A glutamate on one of the target's helices stood out in the binding site, where the starting nanobody met it with a salt bridge, hydrogen bonds and an aromatic ring. The target was a DUF721 domain-containing protein from the Patescibacteria group. All structures and binding effects described here were computed, and none was measured.

Target sequence: MIEIKDLLLNFRNILLTEDLKKDLIIKIIFSIAGIQLKREDVKIQNGVLYLSTKPIYKNEIFIKQKEILSNLKQELGKKSPIEIR

Starting nanobody: EVQLLESGGGEVQPGGSLRLSCAASGFNLGYSVLSWYRQAPGKQREWVSTIIFFGNIDYAESVKGRFTISRDNAKNTLYLQMSSLRAEDTAVYYCAKTVVDSDPLSLGEPDYWGQGTLVTVKP

Predicted complex (target, then binder):
Amino acid sequence: MIEIKDLLLNFRNILLTEDLKKDLIIKIIFSIAGIQLKREDVKIQNGVLYLSTKPIYKNEIFIKQKEILSNLKQELGKKSPIEIR
Amino acid sequence: EVQLLESGGGEVQPGGSLRLSCAASGFNLGYSVLSWYRQAPGKQREWVSTIIFFGNIDYAESVKGRFTISRDNAKNTLYLQMSSLRAEDTAVYYCAKTVVDSDPLSLGEPDYWGQGTLVTVKP
């Protein structure tokens, strides 16, 4: 038996789940591209990851987008973004 | 493809210690939600411990203070250090990976499992 409360991430509601997704996206982008984003810089809509940040940072992220999207897929599964804009 | 391979099981006397390893491939362990589970003969599989990509850790009450989960991102390997072992800890131990955005009906259920490694604590 696995109870939701036994999962360390406090997956108790949709809001916590969405914040966790954004935090994971931010961690992966920082690890691969070296660009530190905040939650407000990130939106996911219709399978697309939208970044609200400086153009030079977006360019650095774009250069590495295949690697970023591949790692995101492995952790987010079917609901992973397929494109960065 | 995600693969998880446990090792380090064996026989140990009560009060003894063992370190289990889980070699991961096909993903970066440092980005993942990773868990240890165990299944004693004739019993249901039970959660033991979880570590997440931010380093937060939790344990089942029955193992708190005796077991330590950790990871080595450079080796892509998850560990379970077990101490003060008891007969009740005898089980097959499984390494597991959970996808963050899982189906709500299976929320908290691991998506990938290793084959398991047997730990026997002698009476």
């Amino acid at each position: 038996m696995i109870e939701i409360k036994d999962l360390l991430l406090n997956f108790r509601n949709i809001l916590l789940t969405e914040d966790l997704k954004k935090d994971l996206i931010i961690k992966i982008i920082f690890s691969i591209a070296g660009i530190q984003l905040k939650r407000e810089d990130v939106k996911i809509q219709n399978g697309v990851l939208y970044l609200s940040t400086k153009p030079i940072y977006k360019n650095e992220i774009f250069i590495k987008q295949k690697e970023i999207l591949s790692n995101l897929k492995q952790e987010l599964g079917k609901k992973s973004p397929i494109e960065i804009r | 493809e995600v693969q998880l391979l446990e090792s380090g099981g064996g026989e140990v006397q009560p009060g003894g210690s063992l370190r289990l390893s889980c070699a991961a491939s096909g993903f970066n362990l440092g980005y993942s939600v990773l868990s240890w589970y165990r299944q004693a003969p004739g019993k249901q599989r039970e959660w033991v411990s979880t570590i997440i990509f931010f380093g937060n850790i939790d344990y089942a009450e029955s193992v708190k203070g005796r077991f330590t989960i950790s990871r080595d991102n450079a080796k892509n390997t998850l560990y379970l250090q077990m101490s003060s072992l008891r007969a009740e800890d005898t089980a097959v131990y499984y390494c597991a990976k959970t996808v963050v955005d899982s189906d709500p009906l299976s929320l908290g259920e691991p998506d990938y499992w290793g084959q398991g490694t047997l730990v026997t604590v002698k009476p």

Numbering ran sequentially along each chain rather than by an antibody scheme. The glutamate, target E75, shared the site with the helical leucines L20, L24 and L76 and a loop carrying K78 and K79. Each variant was made from, and compared with, the best design so far, called the reference.

The first variant combined V33I in CDR1 with L107G in CDR3 and was predicted to leave binding about the same. The valine had grazed target E75, and the isoleucine grazed L8 as well. The leucine had no lasting partner, while the glycine just reached target L9. Although the pose shifted, both positions stayed marginal.

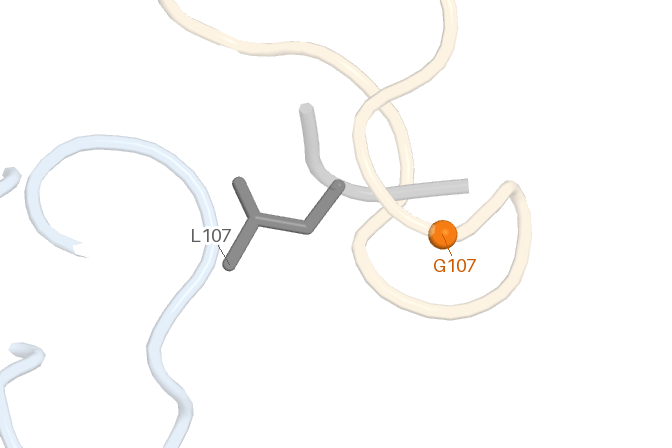
L107G, with the old binder laid onto the new pose; close-ups show old side chains in gray, new ones in orange and target residues in blue, though none is near enough here. These views use one predicted model apiece and draw its polar contacts as dashes; the discussion ignores those that don't recur across predictions.

K97M, in CDR3, was predicted to destabilize the complex severely. The lysine had formed a salt bridge with target E75 and a hydrogen bond to the backbone of Q74, and without it no reliable pose emerged. Methionine has a similar reach but no charged amino group, which suggested that this group mattered more than length.

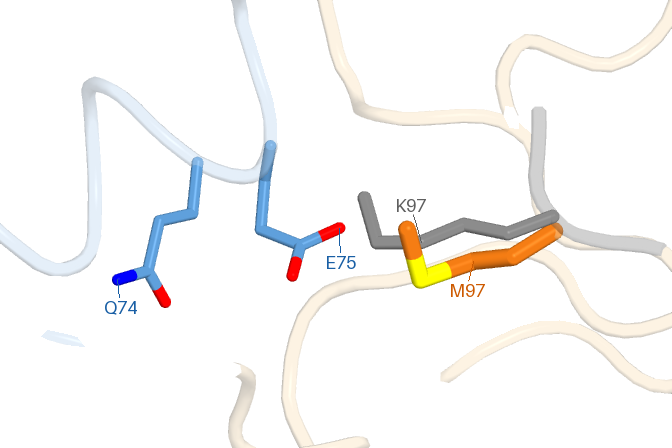
K97M laid onto the earlier design's pose, beside target Q74 and E75.

Further along CDR3, D101G made little difference to predicted binding. The aspartate had formed salt bridges with target K21 and K79, whereas glycine only brushed L16 and K79. These charge pairs appeared dispensable, perhaps because water competes well for such groups.

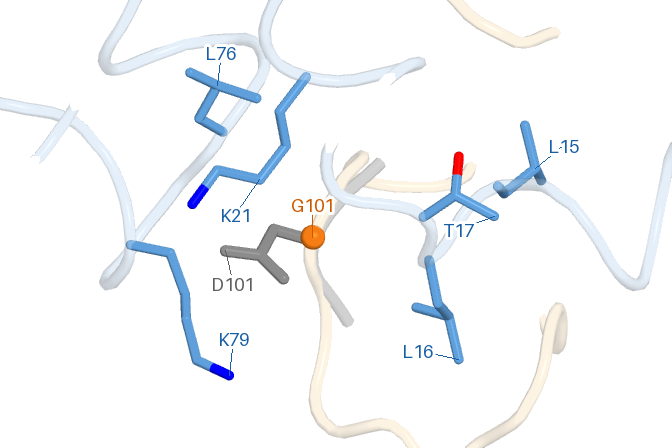
D101G with target L16, K21 and K79 among its neighbors.

Y31F in CDR1, together with D58L in CDR2, was predicted neither to strengthen nor to weaken binding. Phenylalanine kept the tyrosine's packing against target I28, S31, N71 and E75 and added K27, so the ring seemed sufficient without its hydroxyl. At binder position 58, leucine gave up the aspartate's contact with target L8.

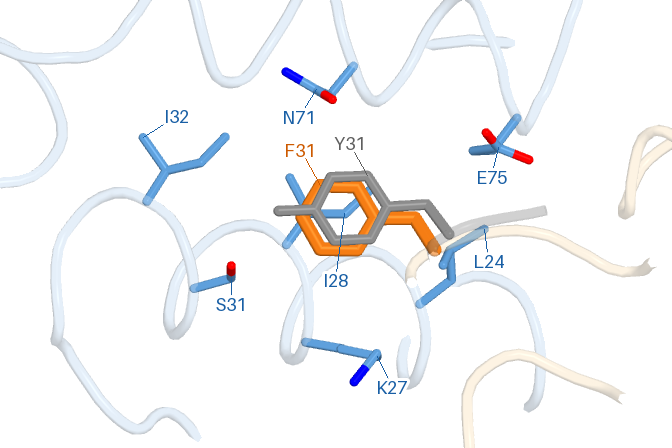
Y31F among target K27, I28, S31, N71 and E75.

With V99Y and P110D, both in CDR3, the predicted stability of the complex was essentially unchanged. The valine had rested on target L76, and the tyrosine spread across Q74 to G77 in a shifted pose. The aspartate lightly touched target K78, where proline had made no steady contact, and binder Y31 picked up target K27. The wider footprint brought no net gain.

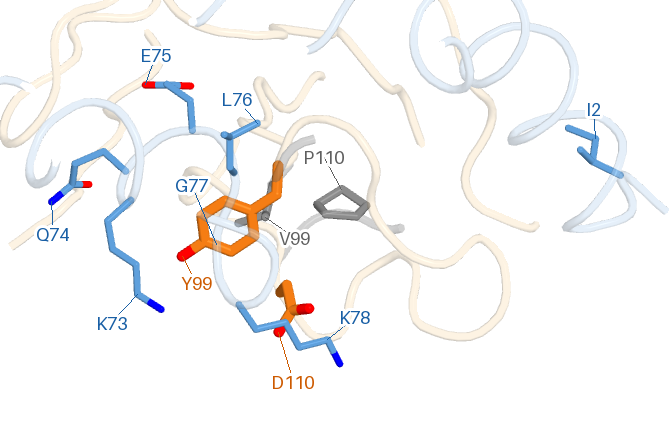
V99Y and P110D with the target stretch from K73 to K78.

Pairing V100K with D101G was predicted to weaken binding greatly. Binder V100 had packed against target L20 and L76 while its backbone hydrogen-bonded to that of E75, and the variant could not be placed with confidence. Since D101G alone had been tolerated, the lysine was the likely cause, presumably because it brought a charge among leucines.

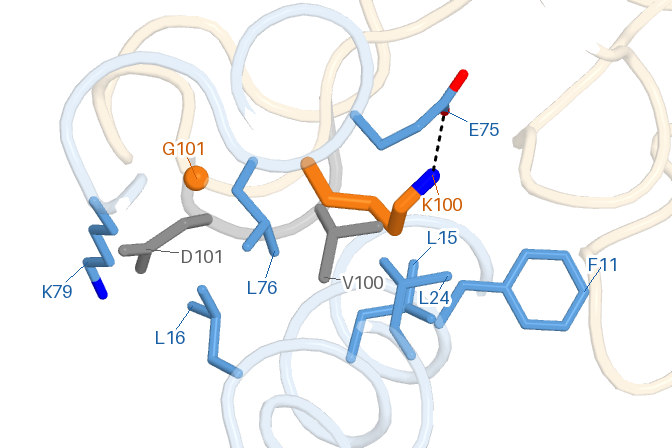
V100K and D101G with target L24, E75, L76 and K79.

D101S on its own was predicted to destabilize the complex. The aspartate's salt bridges to target K21 and K79 were no longer possible, and the pose became uncertain. Glycine had removed the same charge without penalty, however, so the contacts did not explain this result.

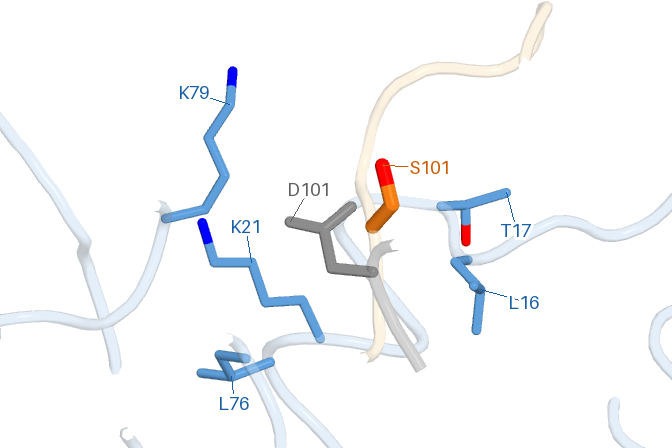
D101S near target T17, K21 and K79.

V100L was predicted to strengthen binding, and it became the reference. The leucine kept the backbone hydrogen bond to target E75 and the packing against L76, though not against L20. As the pose shifted, binder Y31 gained target K27, and binder D101 came to lie against target K78. A longer, still nonpolar side chain may have let the nanobody settle more favorably on the helices.

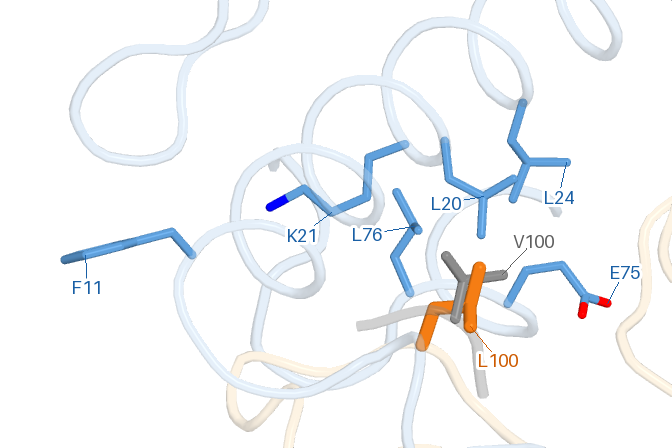
V100L among target L20, L24, E75 and L76.

On this new background, Y59M in CDR2 and K97D were predicted to destabilize the complex sharply. No dependable pose remained. The tyrosine had only skimmed target I4, whereas the lysine had held Q74 and E75. Placing an aspartate opposite a glutamate was the more plausible cause, although the changes were not separated.

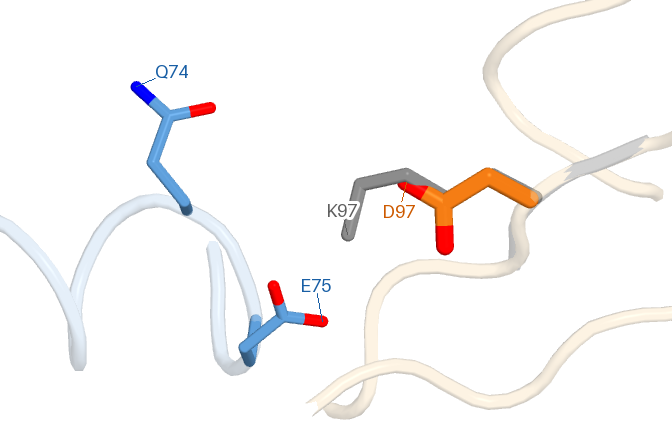
K97D laid onto the earlier design's pose, with target Q74 and E75.

The next variant carried N28H in CDR1 and K97Y, and was predicted to weaken binding by a wide margin. Binder N28, originally hydrogen-bonded to target N71, made only glancing contacts in the reference. Tyrosine could not reproduce the lysine's salt bridge with target E75, which probably explained the lack of a settled pose, though the histidine may have contributed.

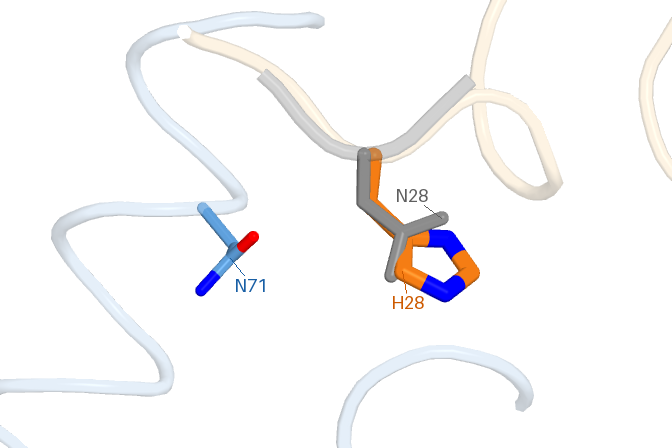
N28H laid onto the earlier design's pose, next to target N71.

Introducing tryptophans through Y31W and D101W was predicted to destabilize the complex heavily. The tyrosine had fitted against target K27, I28, S31, N71 and E75, and the aspartate against K78, but the variant had no convincing placement. A bulky indole might have been hard to accommodate at either position, and neither could be singled out.

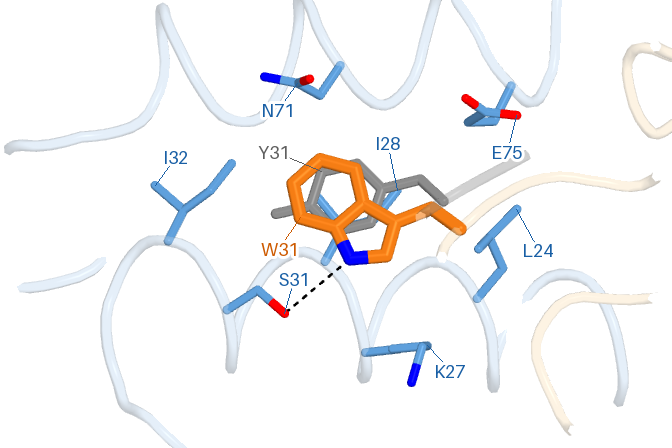
Y31W with target K27, I28, S31, N71 and E75.

V33L with Y59E left predicted binding much as it was. Leucine, like valine, lay just within reach of target E75, and glutamate lost the tyrosine's faint contact with target I4. The pose moved, but both positions appeared peripheral, and the reference was retained.

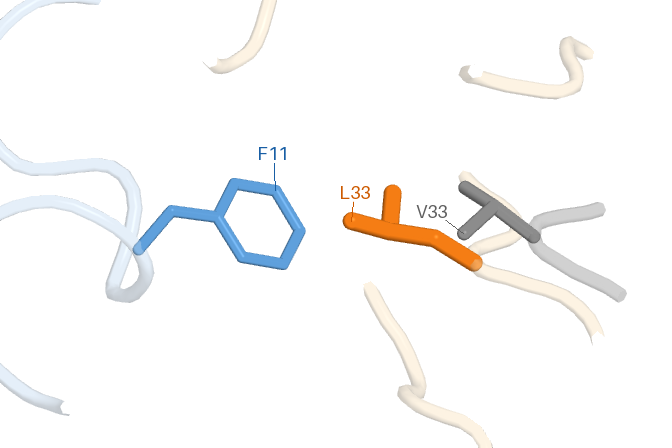
V33L beside target F11.

The CDR2 change I52G was predicted to weaken binding drastically. The isoleucine had no persistent target contact in the reference, so lost contacts did not account for the unresolved pose. Its branched side chain may have supported the loop that presented binder F53, a loop that glycine would make more flexible.

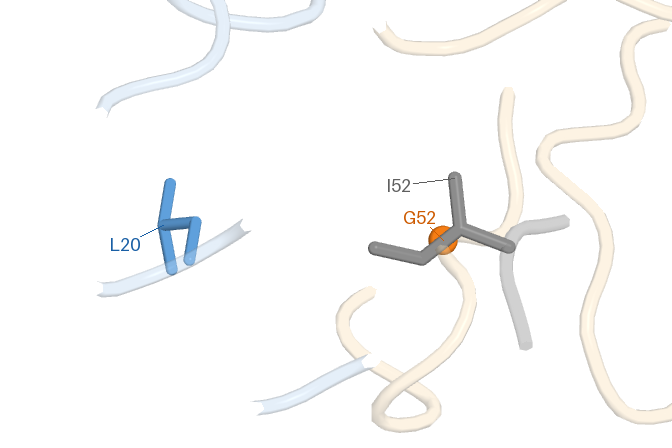
I52G beside target L20.

For K97H, the prediction was a strongly destabilized complex. The lysine's links to target Q74 and E75 gave way to an undefined pose. Histidine is shorter and mostly uncharged at neutral pH, so, like methionine, aspartate and tyrosine, it probably failed to deliver a positive charge to the glutamate.

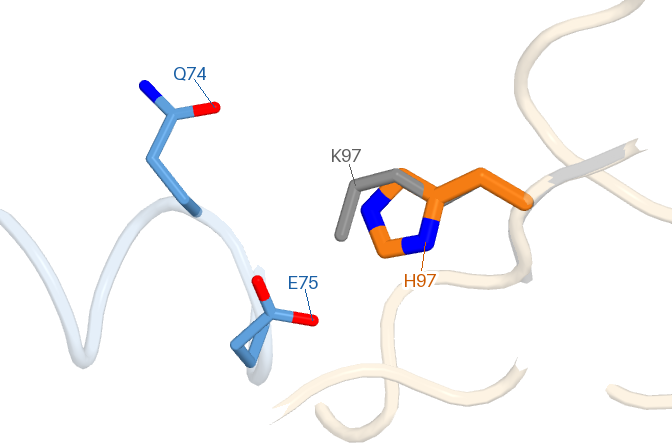
K97H laid onto the earlier design's pose, near target Q74 and E75.

S32N in CDR1 and F53I in CDR2 were together predicted to weaken binding substantially. The serine had hydrogen-bonded to target E75, and the phenylalanine had covered L20, L24 and K27. The variant yielded no trustworthy pose. Asparagine might have crowded the glutamate, or isoleucine might have covered the helix less well than a flat ring, but the two effects could not be told apart.

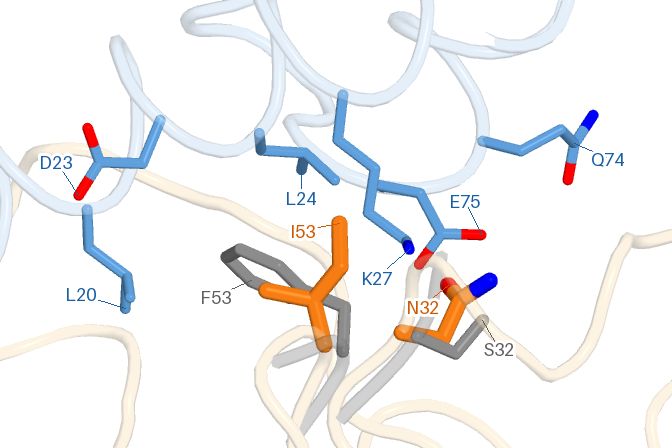
F53I and S32N laid onto the earlier design's pose, with target L20, L24, K27 and E75.

Y31R was predicted to destabilize the complex markedly. The tyrosine had lain across target K27, I28, S31, N71 and E75, whereas the arginine variant found no clear seat. Given that phenylalanine had been tolerated, the likely problem was exchanging a ring for a flexible, positive side chain near the target's nonpolar I28 and positive K27.

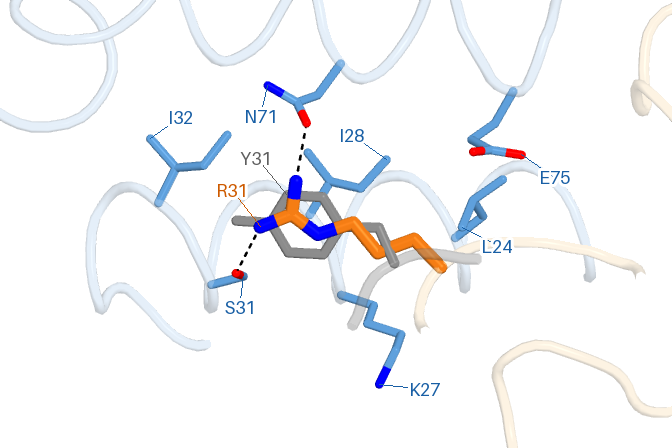
Y31R among target K27, I28, S31, N71 and E75.

F54T in CDR2, combined with V99L, was predicted to stabilize the complex greatly, and both changes were kept. The phenylalanine had leaned on target D23 and K27, while threonine merely brushed L20. Binder position 99 moved its packing from target L76 to E75, and in the shifted pose binder F53 extended onto target D23. A smaller neighbor may have let F53 sit closer to the helix, but neither change was tested alone, so the gain belonged to the pair.

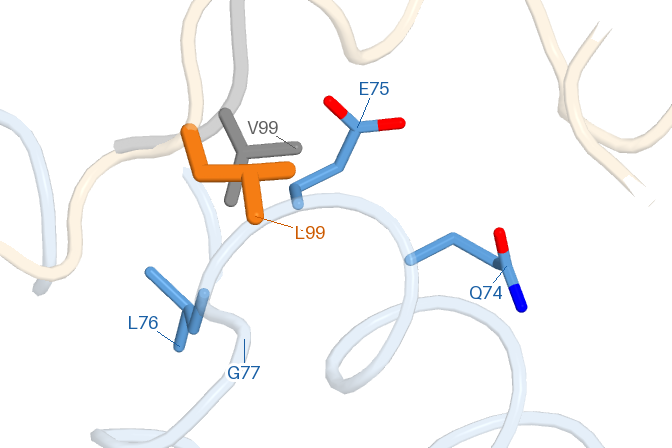
V99L with target Q74, E75, L76 and G77.

The best design overall thus carried F54T, V99L and V100L. It was predicted to bind far better than the starting nanobody, with a confidently modelled interface.

Final nanobody: EVQLLESGGGEVQPGGSLRLSCAASGFNLGYSVLSWYRQAPGKQREWVSTIIFTGNIDYAESVKGRFTISRDNAKNTLYLQMSSLRAEDTAVYYCAKTLLDSDPLSLGEPDYWGQGTLVTVKP

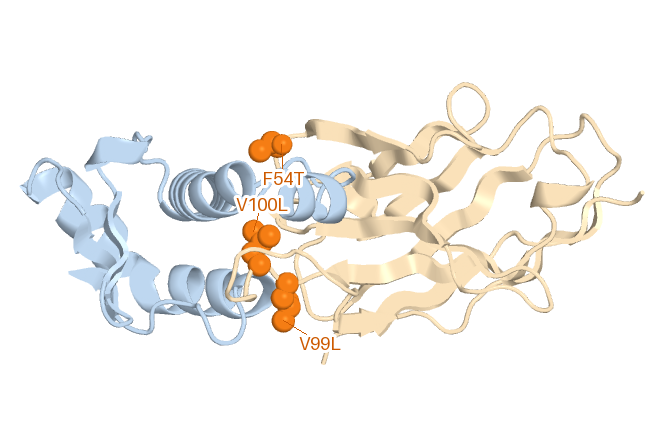
The whole final complex, with the target in pale blue, the binder in pale orange and the side chains that differ from the start as orange spheres.

Taken together, the predictions favored a binder that enclosed target E75. In the final design, binder K97 paired with its charge and bonded to the neighboring Q74 backbone, while binder S32 and the backbone of L100 supplied hydrogen bonds. Every variant that replaced K97 fared far worse. Around this polar center, the predictions favored a tyrosine or phenylalanine ring at binder position 31, and leucine over valine at position 100, which finally lay against target L20, K21 and L76. They also favored keeping binder I52, which ended up against target L20, and probably the F53 ring along the same helix. Threonine at position 54 and leucine at 99 were preferred as a combination.

Binder positions 33, 58, 107 and 110 accepted the changes tried without benefit, as did 59 with glutamate, while 101 accepted glycine but not serine. The changes to avoid, on these predictions, were loss of the lysine at 97, arginine at 31, glycine at 52 and probably lysine at 100, along with the paired tryptophans at 31 and 101 and the combination of S32N with F53I.